Scientist: The target is a YlxR domain-containing protein from the Terrabacteria group: MPKPRKVPMRMCVGCRTRADKRSLLRVVRTPAQEVILDPTGKKAGRGAYICPRVECLRKALKSRALERALGVSLTPEVVAGLEASLARDGDDEQSL

The starting antibody Fv is: VH: QITLKESGPTLVKPTQTLTLTCTVSGFSLTDYNVHWIRQPPGKALEWLGVIEPDGNISYNAAFMSRLTITKDNSKNQVVLTMNNMDPVDTATYYCARDGSVSDALGYWGQGTLVTVSS VL: DIQMTQSPSSLSASVGDRVTITCKASQDIIYFAAWYQQKPGKAPKLLIYDAKKRATGVPDRFSGSGYGTDFTFTISSLQPEDIATYFCQQDFSEPWTFGQGTKLEIK

Backbone model:
């Protein structure tokens, strides 16, 4: 049996769970100082990881862990983009 | 139908202990947070604390020395206990539920006015 | 604690008017602001959460905007049933804190 390929582990900055980095969403601060999504994990720059769940994004925002990991404040456009990529059915049923 | 309803005494004397019960329906206390909030007459709302599905509790530091929140999941009840009541604690007391994702308070009980006087 | 400073404290407007209320947070709360309506003798009702999202069943005339510290709540066309006190809230950091409210009256 071939050995399983070792996969780097990363920590979600929201819930702090360690997981296979392929199962996490990477957010990167590029050398041009832009904060963008990096779905392939190949963009150059300083990266941080979150679970692809809106709950983890919200935890990372409220703790400021995402801003600390990237070393930069997040613009409204970046935050909106992250939310849009993570939207789930749960967002639609906030209250009655 | 999601509902919350506060019950308990409406008049307490200074130094006495207040106990209020929030009875919930239409959701499980093992799935949602329940908060306590109060509103002194003519004044802003004051958040008192929250009890989470797993029983974890957060209190507003301004009240935490006198405040206890407990629950019984099987009875659908959340209980607020506040010691050493003072006339400044006169307020309408509410229980409320937040959302599955958001911490905003989408469901409120009708509230109960508690008057603290001699 | 994060203070939410609301303005104006009261206002009077006519049916059909556009009404705007503002709220300023004492520190950056990103988009974690909510708006509530409270009628006399009643519990608060959530209208807006996450700065701009409308709660279920809330009419389209109610809207919100803002990011960071400055938040705006708008009623696009005032209706008679909108007489109430409106207040903002932050749910960014415990303790959750509320604005003092804006009393809205119809001329």
């Amino acid at each position: 049996m071939p050995k399983p390929r070792k996969v780097p582990m990363r920590m979600c900055v929201g819930c702090r769970t360690r997981a296979d980095k392929r199962s996490l969403l990477r957010v990167v601060r590029t050398p041009a100082q832009e904060v963008i999504l990096d779905p392939t994990g190949k963009k150059a720059g300083r990266g941080a990881y979150i679970c692809p769940r809106v709950e983890c994004l919200r935890k990372a925002l409220k703790s400021r862990a995402l801003e600390r990991a990237l070393g930069v404040s997040l613009t409204p456009e970046v935050v909106a983009g992250l939310e849009a990529s993570l939207a789930r059915d749960g967002d639609d049923e906030q209250s009655l | 139908q999601i509902t919350l309803k506060e019950s308990g005494p409406t008049l307490v004397k200074p130094t006495q202990t207040l106990t209020l019960t929030c009875t919930v329906s239409g959701f499980s206390l093992t799935d949602y947070n329940v908060h306590w909030i109060r509103q002194p007459p003519g004044k802003a709302l004051e958040w008192l604390g929250v009890i989470e599905p797993d029983g974890n509790i957060s209190y507003n530091a301004a009240f935490m020395s006198r405040l206890t929140i407990t629950k019984d999941n099987s009875k659908n009840q959340v209980v607020l206990t506040m010691n050493n009541m003072d006339p400044v604690d006169t307020a309408t007391y509410y229980c409320a539920r937040d959302g599955s994702v958001s911490d905003a308070l989408g469901y409120w009980g009708q509230g109960t006015l508690v008057t603290v006087s001699s | 604690d994060i203070q939410m400073t609301q303005s104006p404290s009261s206002l009077s407007a006519s049916v059909g008017d556009r009404v705007t209320i503002t709220c300023k947070a004492s520190q950056d709360i990103i988009y974690f602001a909510a708006w509530y309506q409270q009628k006399p003798g009643k519990a608060p009702k959530l209208l807006i959460y996450d700065a701009k999202k409308r709660a279920t069943g809330v009419p389209d005339r109610f809207s919100g905007s803002g990011y960071g510290t400055d938040f705006t709540f708008t009623i696009s066309s005032l209706q008679p049933e909108d007489i109430a006190t409106y207040f903002c809230q932050q749910d960014f950091s415990e303790p959750w804190t509320f604005g003092q409210g804006t009393k809205l009256e119809i001329k």

Where do they meet?

Colleague: Numbering runs sequentially along each chain; binder residues carry HC or LC for heavy or light chain, and unprefixed residues are the target's. LC Phe32 rests against helical Arg58, Leu61 and Lys62, with salt bridges from LC Asp50 to Arg58 and HC Asp103 to Lys62. LC Tyr31 reaches Val79 and Glu83, while CDR-H3 meets the target's tail, Gln94 to Leu96. All structures and binding effects here come from computer models, not measurements.

Scientist: What do HC G99L+G106F do?

Colleague: They are predicted to diminish binding. These CDR-H3 glycines skim the tail, whereas neither replacement holds a contact, and HC Ser102 stops packing against Gln94. The added bulk may distort the loop.

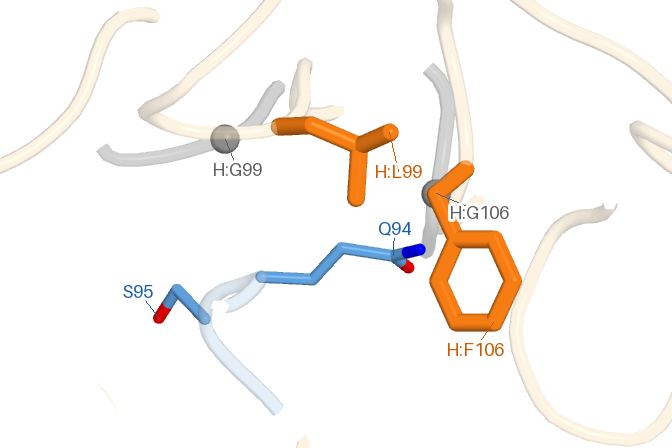
HC G99L+G106F near Gln94 and Ser95, with old side chains gray, new ones orange and target residues blue. The close-ups each come from a single predicted structure, whose polar contacts are dashed; the text follows the consensus of the predictions, so the two can differ.

Scientist: And HC G106I + LC Y31E?

Colleague: That design is expected to be a much weaker binder than the start, and it cannot be placed reliably. LC Tyr31, in CDR-L1, covers Leu61 and Val79 and hydrogen-bonds to Glu83. Glutamate might repel Glu83, though the isoleucine could also contribute.

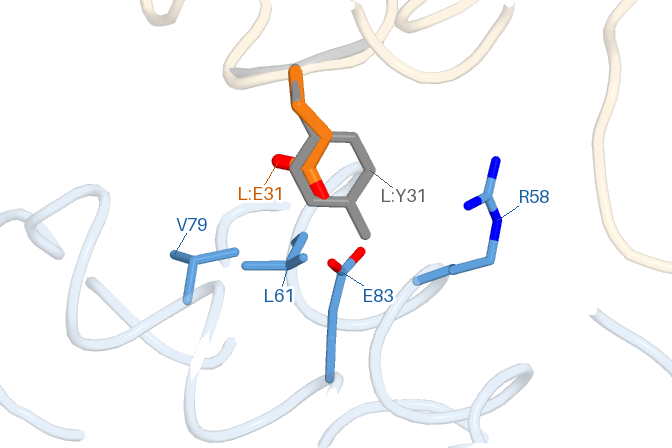
LC Y31E laid onto the earlier pose, with Arg58, Leu61, Val79 and Glu83.

Scientist: How about HC D98M+S102Y + LC F32M+A55Q?

Colleague: Predicted binding diminishes, and the pose is different. HC Met98 meets Lys62, HC Tyr102 trades serine's Gln94 contacts for Lys59, and LC Met32 lacks the ring's packing against Arg58. LC position 55 makes no lasting contact either way. No single change can be blamed.

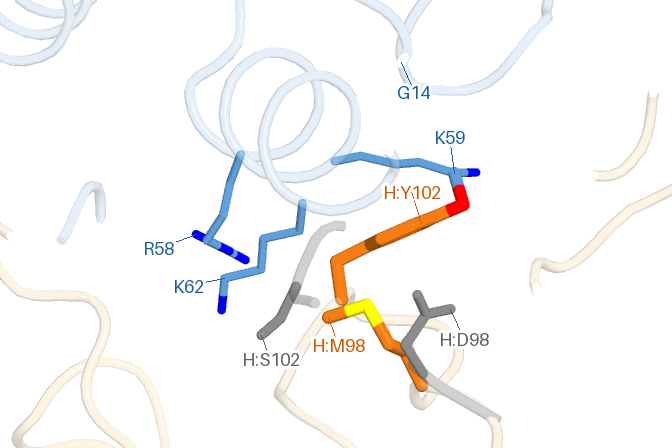
HC D98M+S102Y with Gly14, Arg58, Lys59 and Lys62, the old binder laid onto the new pose.

Scientist: What about HC V101I + LC E94Y?

Colleague: The pair is predicted to boost binding and becomes the incumbent, the design to build on. In CDR-H3, HC Ile101 keeps Val54 and contacts Glu93 instead of Arg58. Its larger hydrophobic side chain may fit better, although HC Ser102 and LC Tyr31 lose some packing. LC position 94, in CDR-L3, forms no stable contact, but could matter indirectly.

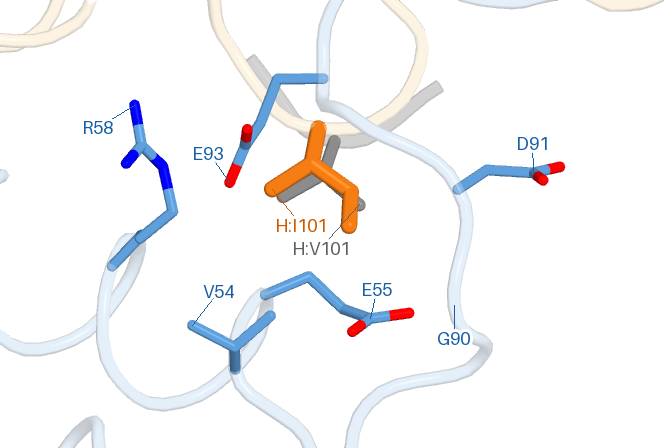
HC V101I among Val54, Glu55, Arg58, Gly90, Asp91 and Glu93.

Scientist: In CDR-H1, what comes of HC Y32F+N33D?

Colleague: A weaker binder is expected. HC position 32 loses a glancing contact with Leu96, and HC position 33 has no firm partner before or after. The contacts explain little here.

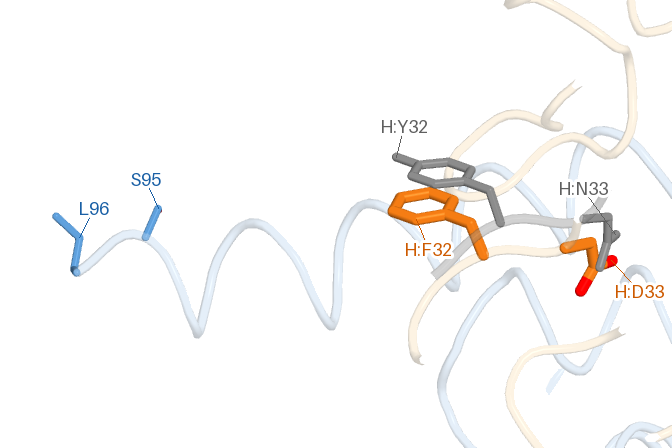
HC Y32F+N33D with Ser95 and Leu96.

Scientist: And HC S102K + LC Y31Q?

Colleague: These are predicted to diminish binding sharply, leaving no dependable pose. HC Ser102 lies by Arg58, which could repel lysine, while glutamine may cover Val79 less well than LC Tyr31 does.

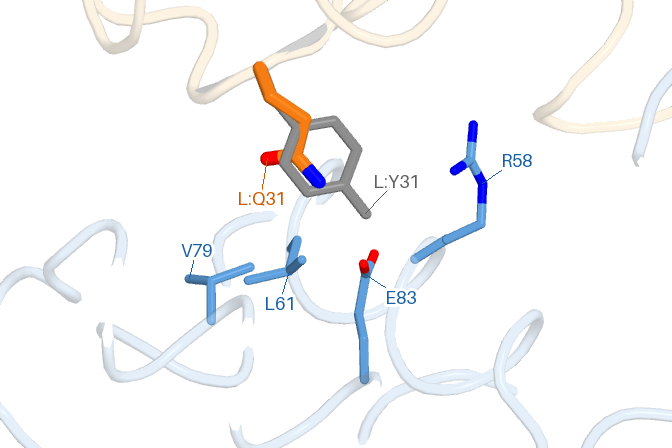
LC Y31Q overlaid on the earlier pose, beside Arg58, Leu61, Val79 and Glu83.

Scientist: How does HC S102M + LC Y49F fare?

Colleague: It is expected to be a weaker binder. Framework LC Tyr49 lies against Glu93 and Gln94, contacts phenylalanine loses, so the hydroxyl may suit this polar stretch. HC Met102 merely grazes Arg58.

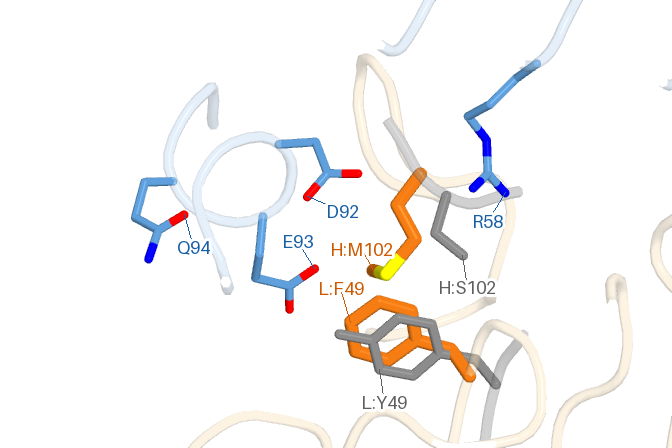
HC S102M + LC Y49F near Arg58, Asp92, Glu93 and Gln94.

Scientist: What happens with HC S100H+D103K?

Colleague: Binding is predicted to diminish. In a shifted pose, HC His100 gains Glu55 and a backbone bond to Ser95. However, HC Lys103 gives up the Lys62 salt bridge and puts positive charge beside Arg58, which probably outweighs the gains.

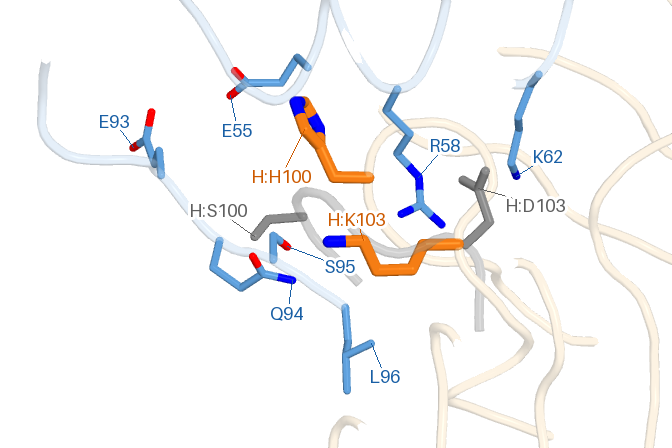
HC S100H+D103K with Glu55, Arg58, Lys62 and Glu93 through Leu96.

Scientist: And HC P53K+S100K?

Colleague: This is expected to be a stronger binder, and both changes join the incumbent. Where serine only brushes Glu93, HC Lys100 lightly contacts Asp91, Asp92 and Glu93, suggesting loose attraction to that acidic run. HC position 53, in CDR-H2, has no persistent contact, and its share is unknown.

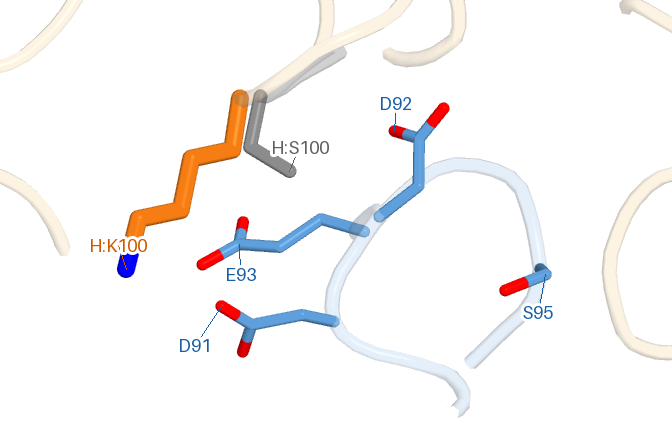
HC S100K beside Asp91, Asp92, Glu93 and Ser95.

Scientist: What do HC I57T+G106V do?

Colleague: They leave predicted binding about level, so the incumbent stays. HC Val106 settles against Leu96, but the pose shifts, and LC Gln27 loses its hydrogen bond to Arg64 and LC Tyr67 its packing with Thr75. These may cancel out. HC position 57, in CDR-H2, remains unengaged.

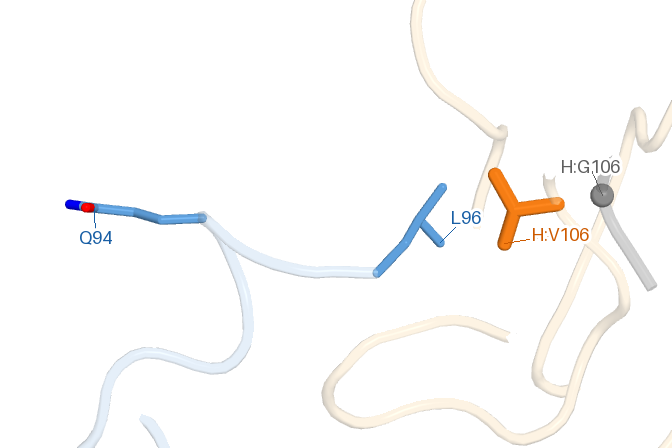
HC G106V with Gln94 and Leu96.

Scientist: How about LC Y31F+Y49H?

Colleague: Binding is predicted to be essentially unchanged, and neither is kept. LC Phe31 retains packing with Val79 and Glu83 without the hydrogen bond, while LC His49 lets go of Gln94. New salt bridges, LC Asp28 to Arg64 and LC Lys53 to Glu83, may compensate.

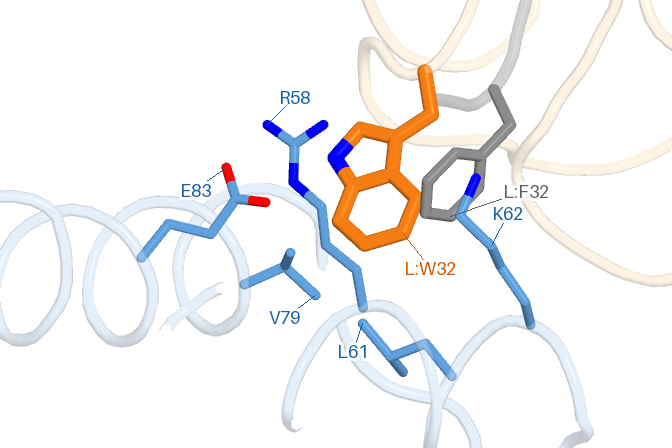
LC F32W with Arg58, Leu61, Lys62, Val79 and Glu83.

Scientist: One design comes just before that pair, on the same incumbent. What of HC A104T + LC F32W?

Colleague: A far weaker binder is expected, with no trustworthy pose. HC Ala104 bonds to Gln94 through its backbone, and LC Phe32 nestles among Arg58, Leu61 and Lys62. Either larger residue might crowd its site.

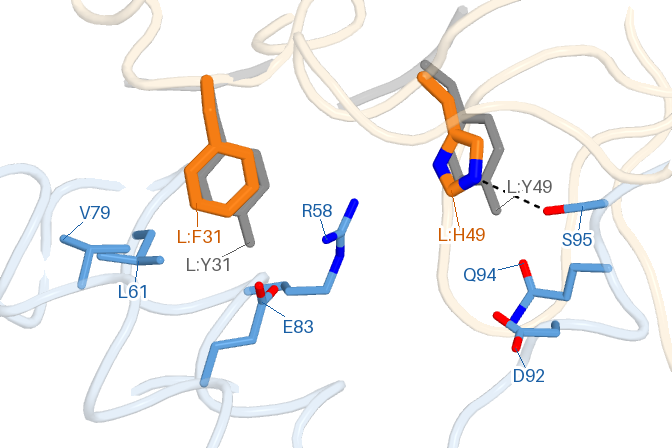
LC Y31F+Y49H near Arg58, Val79, Glu83, Gln94 and Ser95.

Scientist: And LC F32Y+T56L?

Colleague: They are predicted to diminish binding. As the pose shifts, LC Tyr32 hydrogen-bonds to Glu83 but leaves Leu61. In CDR-L2, LC Leu56 loses threonine's hydrogen bonds to the Gln94 and Ser95 backbone. New CDR-H3 bonds to Ser95 apparently do not make up for this.

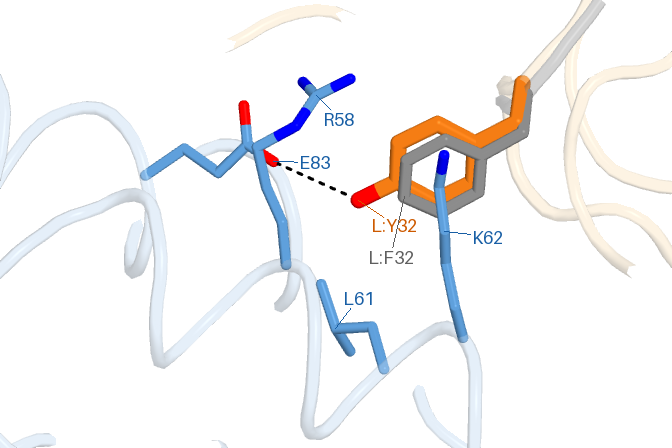
LC F32Y among Arg58, Leu61, Lys62 and Glu83.

Scientist: What about HC D31S+S58G+G106V + LC Y31K?

Colleague: Together they are predicted to boost binding, giving a new incumbent. LC Lys31 keeps Val79 and forms a salt bridge with Glu83, despite nearby Arg58. The pose shifts, HC Val106 meets Leu96, and HC Ile101 and HC Ser102 bond backbone to backbone with Ser95. HC positions 31 and 58 lack stable contacts. Since HC G106V also appears in a neutral design, the lysine is a plausible contributor, though nothing isolates it.

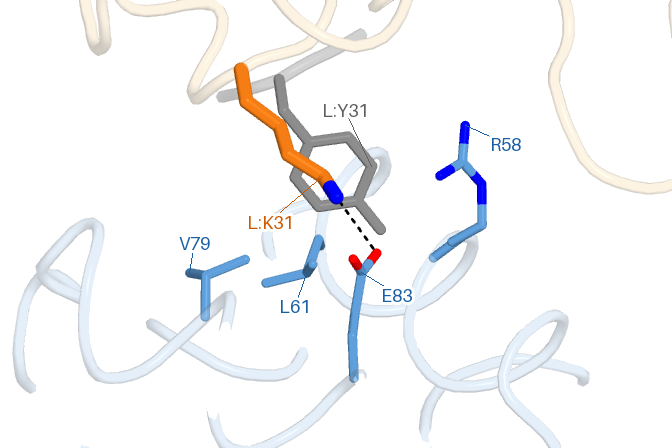
LC Y31K with Arg58, Leu61, Val79 and Glu83.

Scientist: How does HC G99E + LC D50Y compare?

Colleague: It is expected to be a much weaker binder. Tyrosine in CDR-L2 forfeits the Arg58 salt bridge, a likely cost. HC Glu99 finds no partner, and HC Ile101 loses its Glu55 and Arg58 packing and its Ser95 bond.

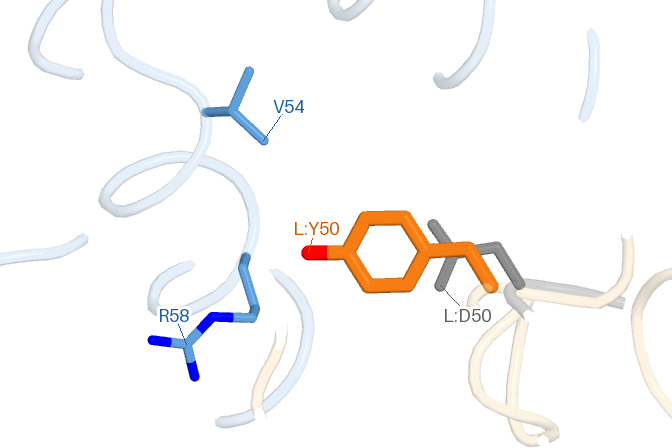
LC D50Y beside Val54 and Arg58.

Scientist: And HC G99N + LC A55V?

Colleague: Predicted binding diminishes. The pose shifts, HC Asn99 only skims Glu93 and Gln94, and LC Val55 loses alanine's faint Leu96 contact. HC Ile101 parts from Ser95, suggesting that glycine's flexibility helps the loop follow the tail.

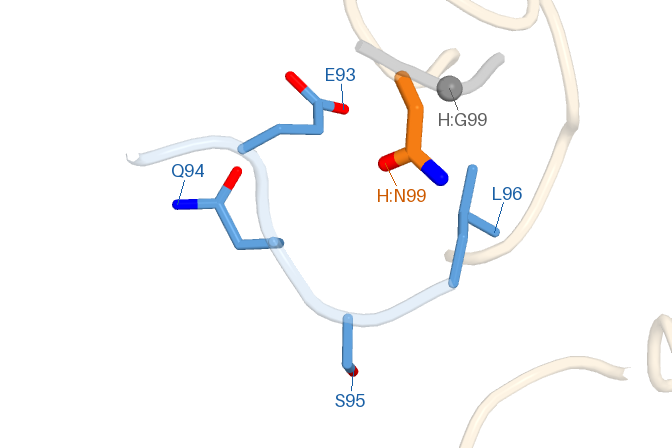
HC G99N alongside Glu93 through Leu96.

Scientist: Which design is best overall?

Colleague: The one carrying HC D31S+P53K+S58G+S100K+V101I+G106V + LC Y31K+E94Y. It has a confidently modelled interface and is expected to be a much stronger binder than the start: VH: QITLKESGPTLVKPTQTLTLTCTVSGFSLTSYNVHWIRQPPGKALEWLGVIEKDGNIGYNAAFMSRLTITKDNSKNQVVLTMNNMDPVDTATYYCARDGKISDALVYWGQGTLVTVSS VL: DIQMTQSPSSLSASVGDRVTITCKASQDIIKFAAWYQQKPGKAPKLLIYDAKKRATGVPDRFSGSGYGTDFTFTISSLQPEDIATYFCQQDFSYPWTFGQGTKLEIK

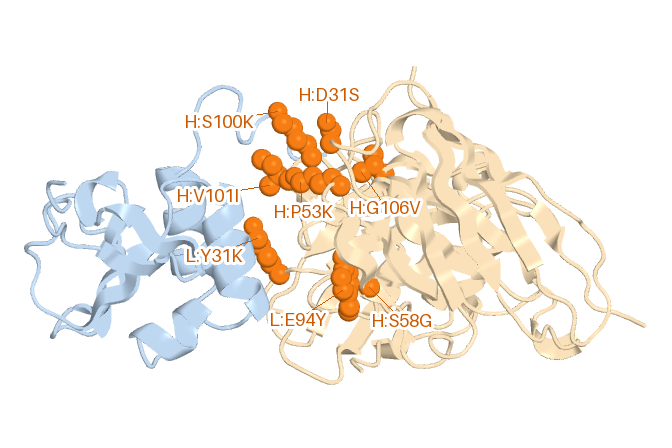
The final complex, target pale blue and binder pale orange, with changed side chains as orange spheres.

Scientist: So what does this target want?

Colleague: At the basic helix, the predictions favor LC Phe32 against Arg58, Leu61 and Lys62, flanked by acidic LC Asp50 and HC Asp103. Hydrophobic or aromatic side chains surround them: HC Ile101 on Val54, LC Ile30 on Leu61, LC Phe92 on Lys62 and Arg64, and LC Tyr67 on Pro76 and Val79. LC Lys31 both covers Val79 and pairs with Glu83. Along the tail, they favor CDR-H3 backbone bonds to Ser95, HC Lys100 near the acidic run, and HC Val106 and LC Tyr49 against Leu96.

They disfavor designs that remove either aspartate, replace HC Gly99, enlarge HC Ser102, swap out LC Phe32, or put glutamate or glutamine at LC position 31. Because the changes come in combinations, each single-position preference remains an inference.